# Minibinder design against a Ricin B lectin domain-containing protein

The target was the Ricin B lectin domain-containing protein from Clavulina sp. PMI_390.

Target sequence: MASFSFDTTYSLIDGATGTVVAVYDGLLYNELPHEEDADQQWLLEDAGNGLSHIRSGGNSSLYIDAGADSQTQMPCTDQKWPWRIVKYQSDPSCLIVLTPGETRCMNLLDGNSNQGAKIVTHTVLGGHNQAWIFKATP

Starting binder: DRRAEIEALLRRALDEGYDEAVIVSVYDPDDPDDSLVLTYTLEDIRELLANLDEFVANNPDIATVTLRSPDGELTVTV

This is the structural model for those sequences.
Amino acid sequence: MASFSFDTTYSLIDGATGTVVAVYDGLLYNELPHEEDADQQWLLEDAGNGLSHIRSGGNSSLYIDAGADSQTQMPCTDQKWPWRIVKYQSDPSCLIVLTPGETRCMNLLDGNSNQGAKIVTHTVLGGHNQAWIFKATP
Amino acid sequence: DRRAEIEALLRRALDEGYDEAVIVSVYDPDDPDDSLVLTYTLEDIRELLANLDEFVANNPDIATVTLRSPDGELTVTV
């Protein structure tokens, strides 16, 4: 759990809904899992200091970005945004994806299980819609 | 109770001129590295208070809350 393979793509599965992080038109949404879909494939890169970049499997120039403000939809941009990915206290199989300041995290807006919902940064509340299972994809 | 203590500290942060709350959750009391340290701004604290039941229920391992200001800190074990 604590170690990631840098040669493997991952599906980022929301702990509340089981939907996954996908990118369309440079923005992050939840989708039903289709592990072969490059828009749902993510790679981790070492950013130093215990941080990681999260790069799109479908477009190697783009990375998951924190966006401007809390509850604004997260973009996928050419900025190599660093993330602190740490154990989630309520469910040890899940991880919280934190901004470097550890004030906000990757969050499925309202825990919406319908695909096409926004992925936003949000104040850490510890809910399962802020917890992510990193599952290696084929 | 813990909910009431946490609520009182968060409200105190807003009312008494603090800038931030640092909340430490300890997952394993025998391993100090198995903990989560999060710093919440006043805006974040308002969000925590608006979702207090969810926050407390999802964070059963909170050990301390530290209120910080330019003039000093107050740490409370909860």

All structures and binding changes were computed by a predictive model, not measured.

## Trial 1: D to S at position 44

The variant with D to S at position 44, in helix 2, was predicted to bind about as tightly as the starting binder, which remained the parent sequence. D44 had formed a salt bridge with target R104 and both hydrogen-bonded to and rested against target T123. Serine instead bonded to target T103, while binder E47 traded its bond to target H122 for target S70. The salt bridge appeared replaceable.

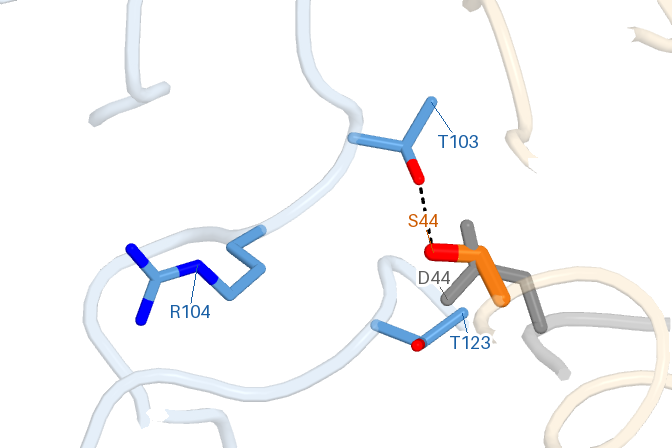
D to S at position 44, with the old side chain gray, the new one orange, and target T103, R104 and T123 blue. In every panel, a dashed line is a polar contact in that particular model; the text counts only contacts that most of the models share.

## Trial 2: L to V at 36, T to Q at 39, N to E at 51, N to M at 58

These swaps hurt predicted binding badly. In strand 2, binder L36 and T39 had only grazed the target, while in helix 2, N51 and N58 had lain against target L125 and G126. The variant could not be placed reliably, so no contact explained the loss.

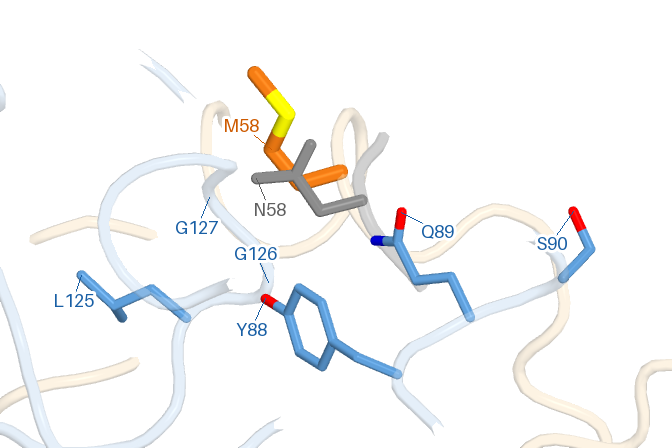
N to M at position 58, near target Q89, L125 and G126.

## Trial 3: E to S at position 54

With E to S at position 54, modelled binding was likely on par with the parent sequence, which was retained. This helix 2 glutamate had skimmed target L125 and G127, and serine still brushed L125, so there was apparently little to lose.

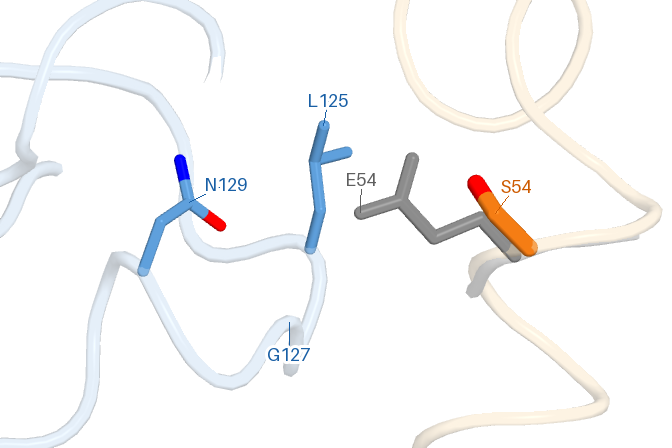
E to S at position 54, beside target L125, G127 and N129.

## Trial 4: D to P at position 44

With D to P at position 44, predicted affinity rose above that of the parent sequence. Proline gave up the bonds to target R104 and T123 and only lightly touched T103 and T123, so its contacts did not explain the gain. Since serine had shed the same bonds without benefit, proline's constrained backbone may have mattered. This variant became the parent sequence.

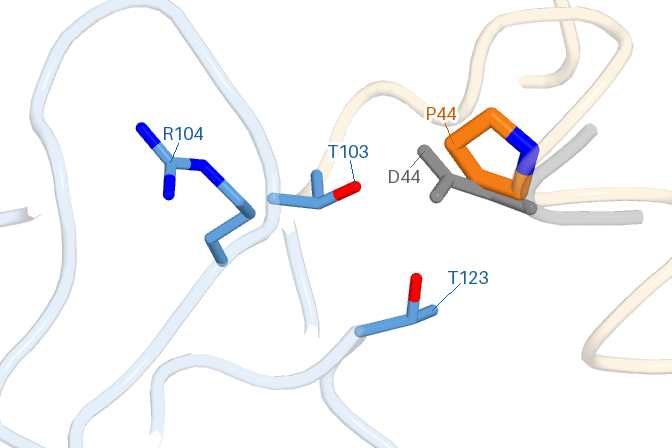
D to P at position 44, with target T103, R104 and T123.

## Trial 5: S to F at position 25

The variant with S to F at position 25 was predicted to bind far less tightly than the parent sequence. Neither residue held a target contact from strand 1. Binder N58 gained a bond to the target L125 backbone, but binder D34 lost its salt bridge to target K87. The bulky ring may have disturbed the binder's own packing.

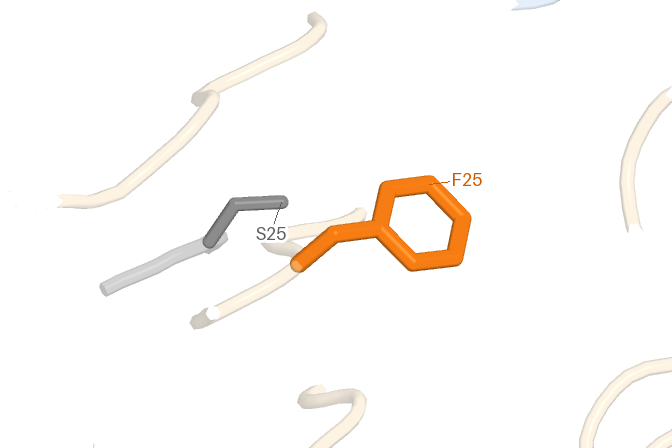
S to F at position 25, with no target residue close enough to draw.

## Trial 6: E to Y at position 47

Swapping E to Y at position 47, in helix 2, hurt predicted binding. Glutamate had hydrogen-bonded to target Q71, H122 and T123. Tyrosine added packing against target L125 but kept only the H122 bond, and binder Y40 lost contact with target T103. This polar patch seemed better served by a carboxylate, which can accept several hydrogen bonds.

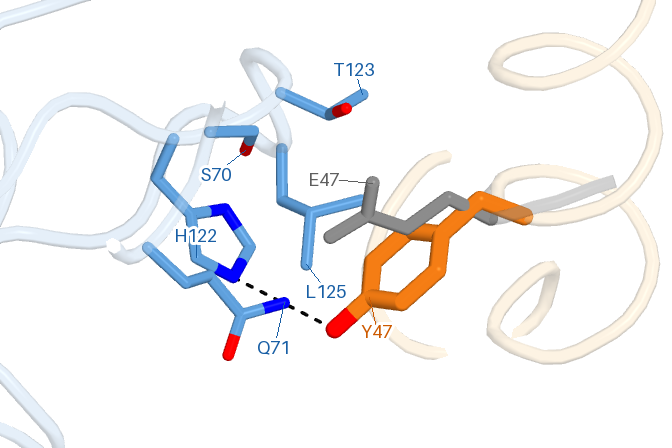
E to Y at position 47, among target Q71, H122, T123 and L125.

## Trial 7: V to D at position 26

With V to D at position 26, modelled binding was likely looser than for the parent sequence. This strand 1 position had no lasting target contact before or after. Aspartate is charged and a poor strand former, so it may have unsettled the fold.

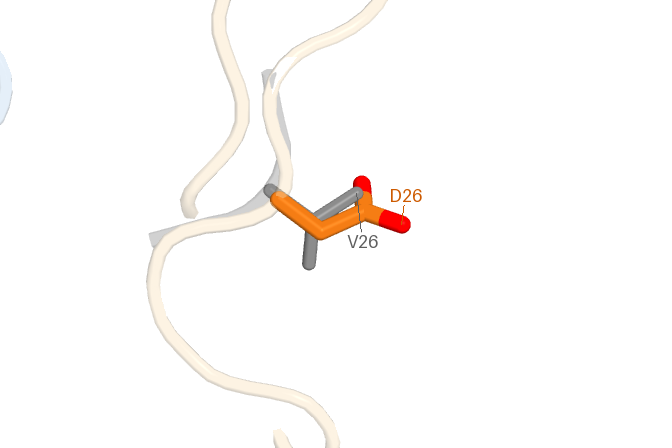
V to D at position 26, with no target residue within drawing range.

## Trial 8: N to L at position 58

With N to L at position 58, predicted affinity sank below that of the parent sequence. Leucine still lay against target G126 and added a backbone hydrogen bond with target Q89. The contacts left the decline unexplained.

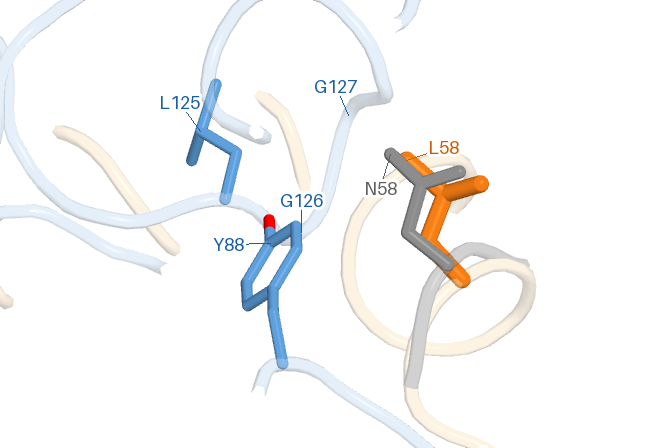
N to L at position 58, near target Y88, L125 and G126.

## Trial 9: Y to R at 27, Y to F at 40, E to A at 47, N to A at 58

This variant was predicted to bind much less tightly than the parent sequence and had no dependable bound arrangement. Binder Y27, in a loop, and Y40, in strand 2, had bonded to the backbones of target Q89 and V124. Removing both hydroxyls and the E47 carboxylate plausibly cost several anchors, while alanine at 58 offered target G126 less surface. No single swap could be blamed.

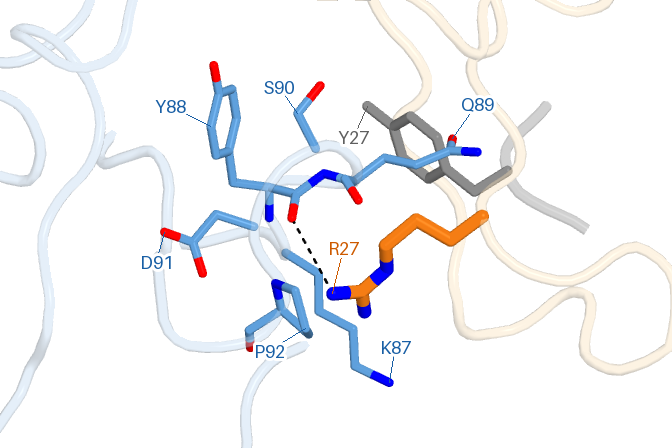
Y to R at position 27, beside target K87, Y88 and Q89.

## Trial 10: E to S at 20, E to A at 47, N to P at 58, N to A at 59

Together these swaps severely hurt predicted binding and left the binder's placement uncertain. Binder E20, in strand 1, had made no steady target contact, but E47 had bonded to the polar patch and loop residue N59 to the target L125 backbone. Losing those side chains, or distorting helix 2 with proline at 58, could each have contributed.

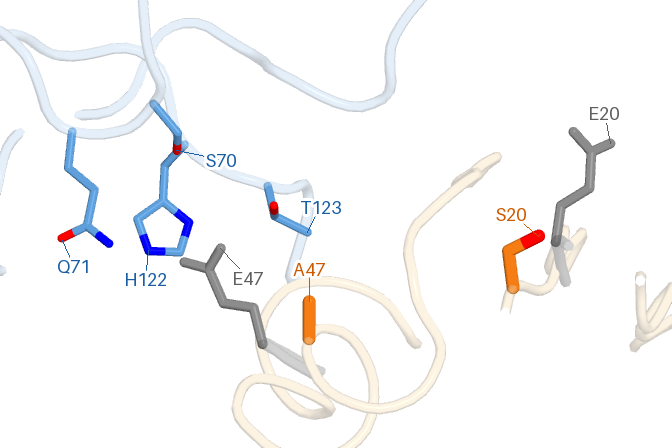
E to A at position 47 and E to S at position 20, overlaid on the parent sequence's pose, with target Q71, H122 and T123.

## Trial 11: L to V at position 36

With L to V at position 36, the binder was modelled as likely looser than the parent sequence. Leucine had grazed target R84 and V86, whereas valine settled against V86. That firmer contact did not account for the loss.

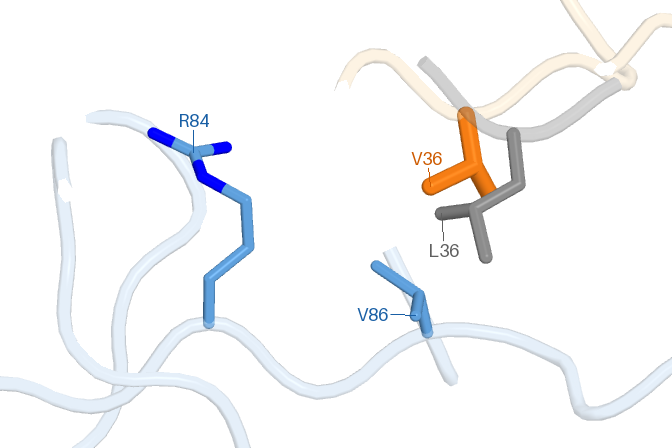
L to V at position 36, with target R84 and V86.

## Trial 12: E to V at position 54

With E to V at position 54, expected affinity fell below that of the parent sequence. Both residues merely brushed target L125. Because serine had been tolerated earlier, valine's branched, nonpolar side chain may have suited this helical site poorly.

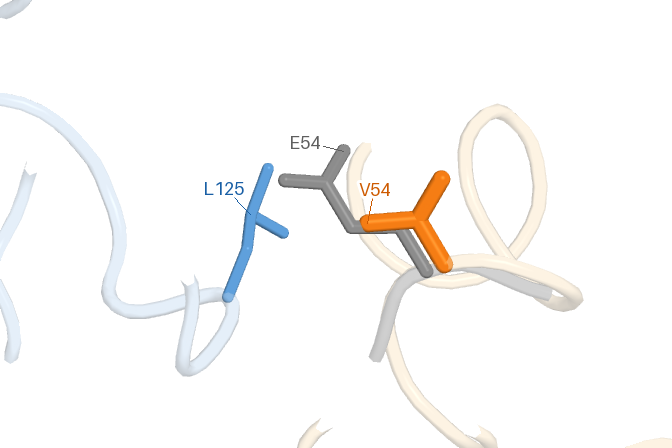
E to V at position 54, beside target L125.

## Trial 13: V to S at 24, S to A at 35, P to Q at 44, P to E at 60

This variant was predicted to bind more tightly than the parent sequence and replaced it. Where proline had made only glancing contact, Q44 hydrogen-bonded to the target T103 backbone and rested on target T123. Binder T39 also gained a backbone hydrogen bond with T103. Strand positions 24 and 35 and loop position 60 held no steady target contact before or after. Glutamine's long, neutral side chain plausibly helped, but its contribution was not isolated.

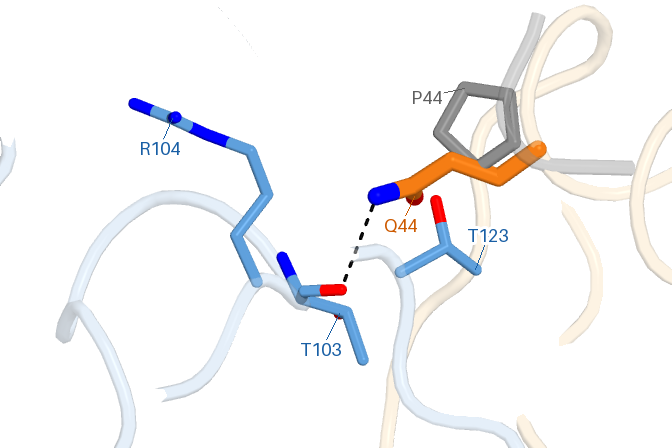
P to Q at position 44, with target T103, R104 and T123.

## Trial 14: Y to L at position 40

Swapping Y to L at position 40 hurt predicted binding greatly, and no trustworthy complex emerged. Tyrosine had lain against target T103 and T123 while bonding to the V124 backbone. Leucine lacks both the ring and the hydroxyl, suggesting that hydrophobicity alone was insufficient.

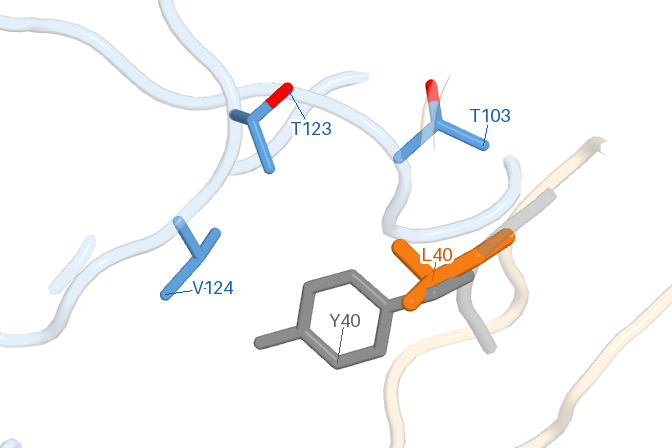
Y to L at position 40, among target T103, T123 and V124.

## Trial 15: S to D at 25, Y to F at 27, V to I at 37, E to S at 54

With these swaps, modelled binding was likely far looser than for the parent sequence. Binder F27 lay along target K87, Y88 and Q89 but lost tyrosine's bond to the Q89 backbone. Binder position 37, in strand 2, lost a faint touch on target R84, position 54 eased off target L125, and position 25 still held no contact. The missing hydroxyl or the new charge in strand 1 may have mattered, though neither was tested alone.

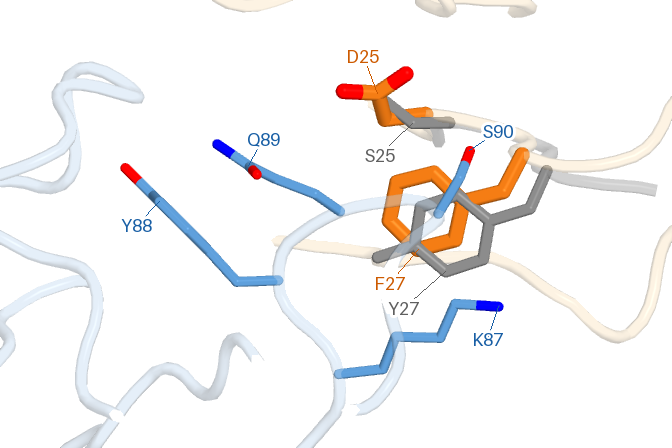
Y to F at position 27 and S to D at position 25, with target K87, Y88 and Q89.

## Trial 16: L to Y at 36, Q to D at 44, L to Y at 48, N to M at 51

This variant's predicted affinity sank far below that of the parent sequence, and its position on the target was unresolved. Binder L36 had grazed target V86, and L48, in helix 2, had skimmed target T123 through L125. Tyrosines may have crowded these sites, while the other swaps risked the contacts of binder Q44 and N51 with target T103 and L125.

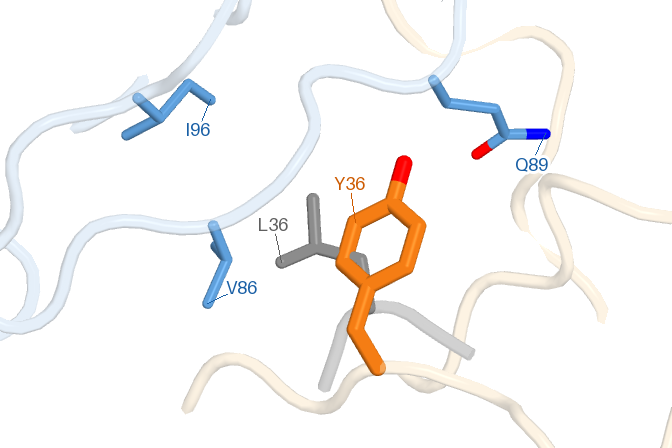
L to Y at position 36, overlaid on the parent sequence's pose, with target V86, Q89 and I96.

## The final design

The best design came from trial 13 and was predicted to bind far better than the start. It carried V to S at position 24, S to A at position 35, D to Q at position 44 and P to E at position 60.

Final binder: DRRAEIEALLRRALDEGYDEAVISSVYDPDDPDDALVLTYTLEQIRELLANLDEFVANNEDIATVTLRSPDGELTVTV

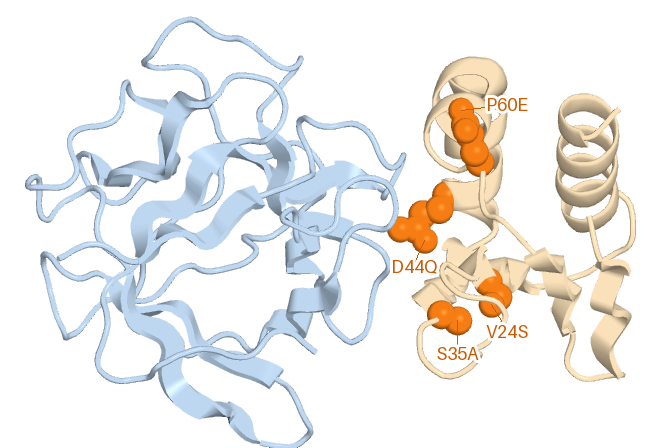
The final complex, with the target pale blue, the binder pale orange and side chains differing from the start as orange spheres.

## What this target wants

The predictions favored a binder that combined packing along target H122 to G126 with hydrogen bonds to the target's backbone. Single swaps supported binder tyrosine over leucine at 40, glutamate over tyrosine at 47, asparagine over leucine at 58 and leucine over valine at 36. Position 44 needed no salt bridge: proline improved on aspartate, and glutamine featured in the best design. Position 54 fared better with a polar residue than with valine.

The modelled interface also rested on binder Y27 bonding to target Q89, hydrophobic L38 against target L98, T103 and V124, and binder N51, F55 and N59 around target L125, although none of these was changed alone. The predictions disfavored phenylalanine at 25 and aspartate at 26 despite their lack of target contacts, as well as combined swaps that removed the hydrogen-bonding groups at 27, 40, 47 or 59.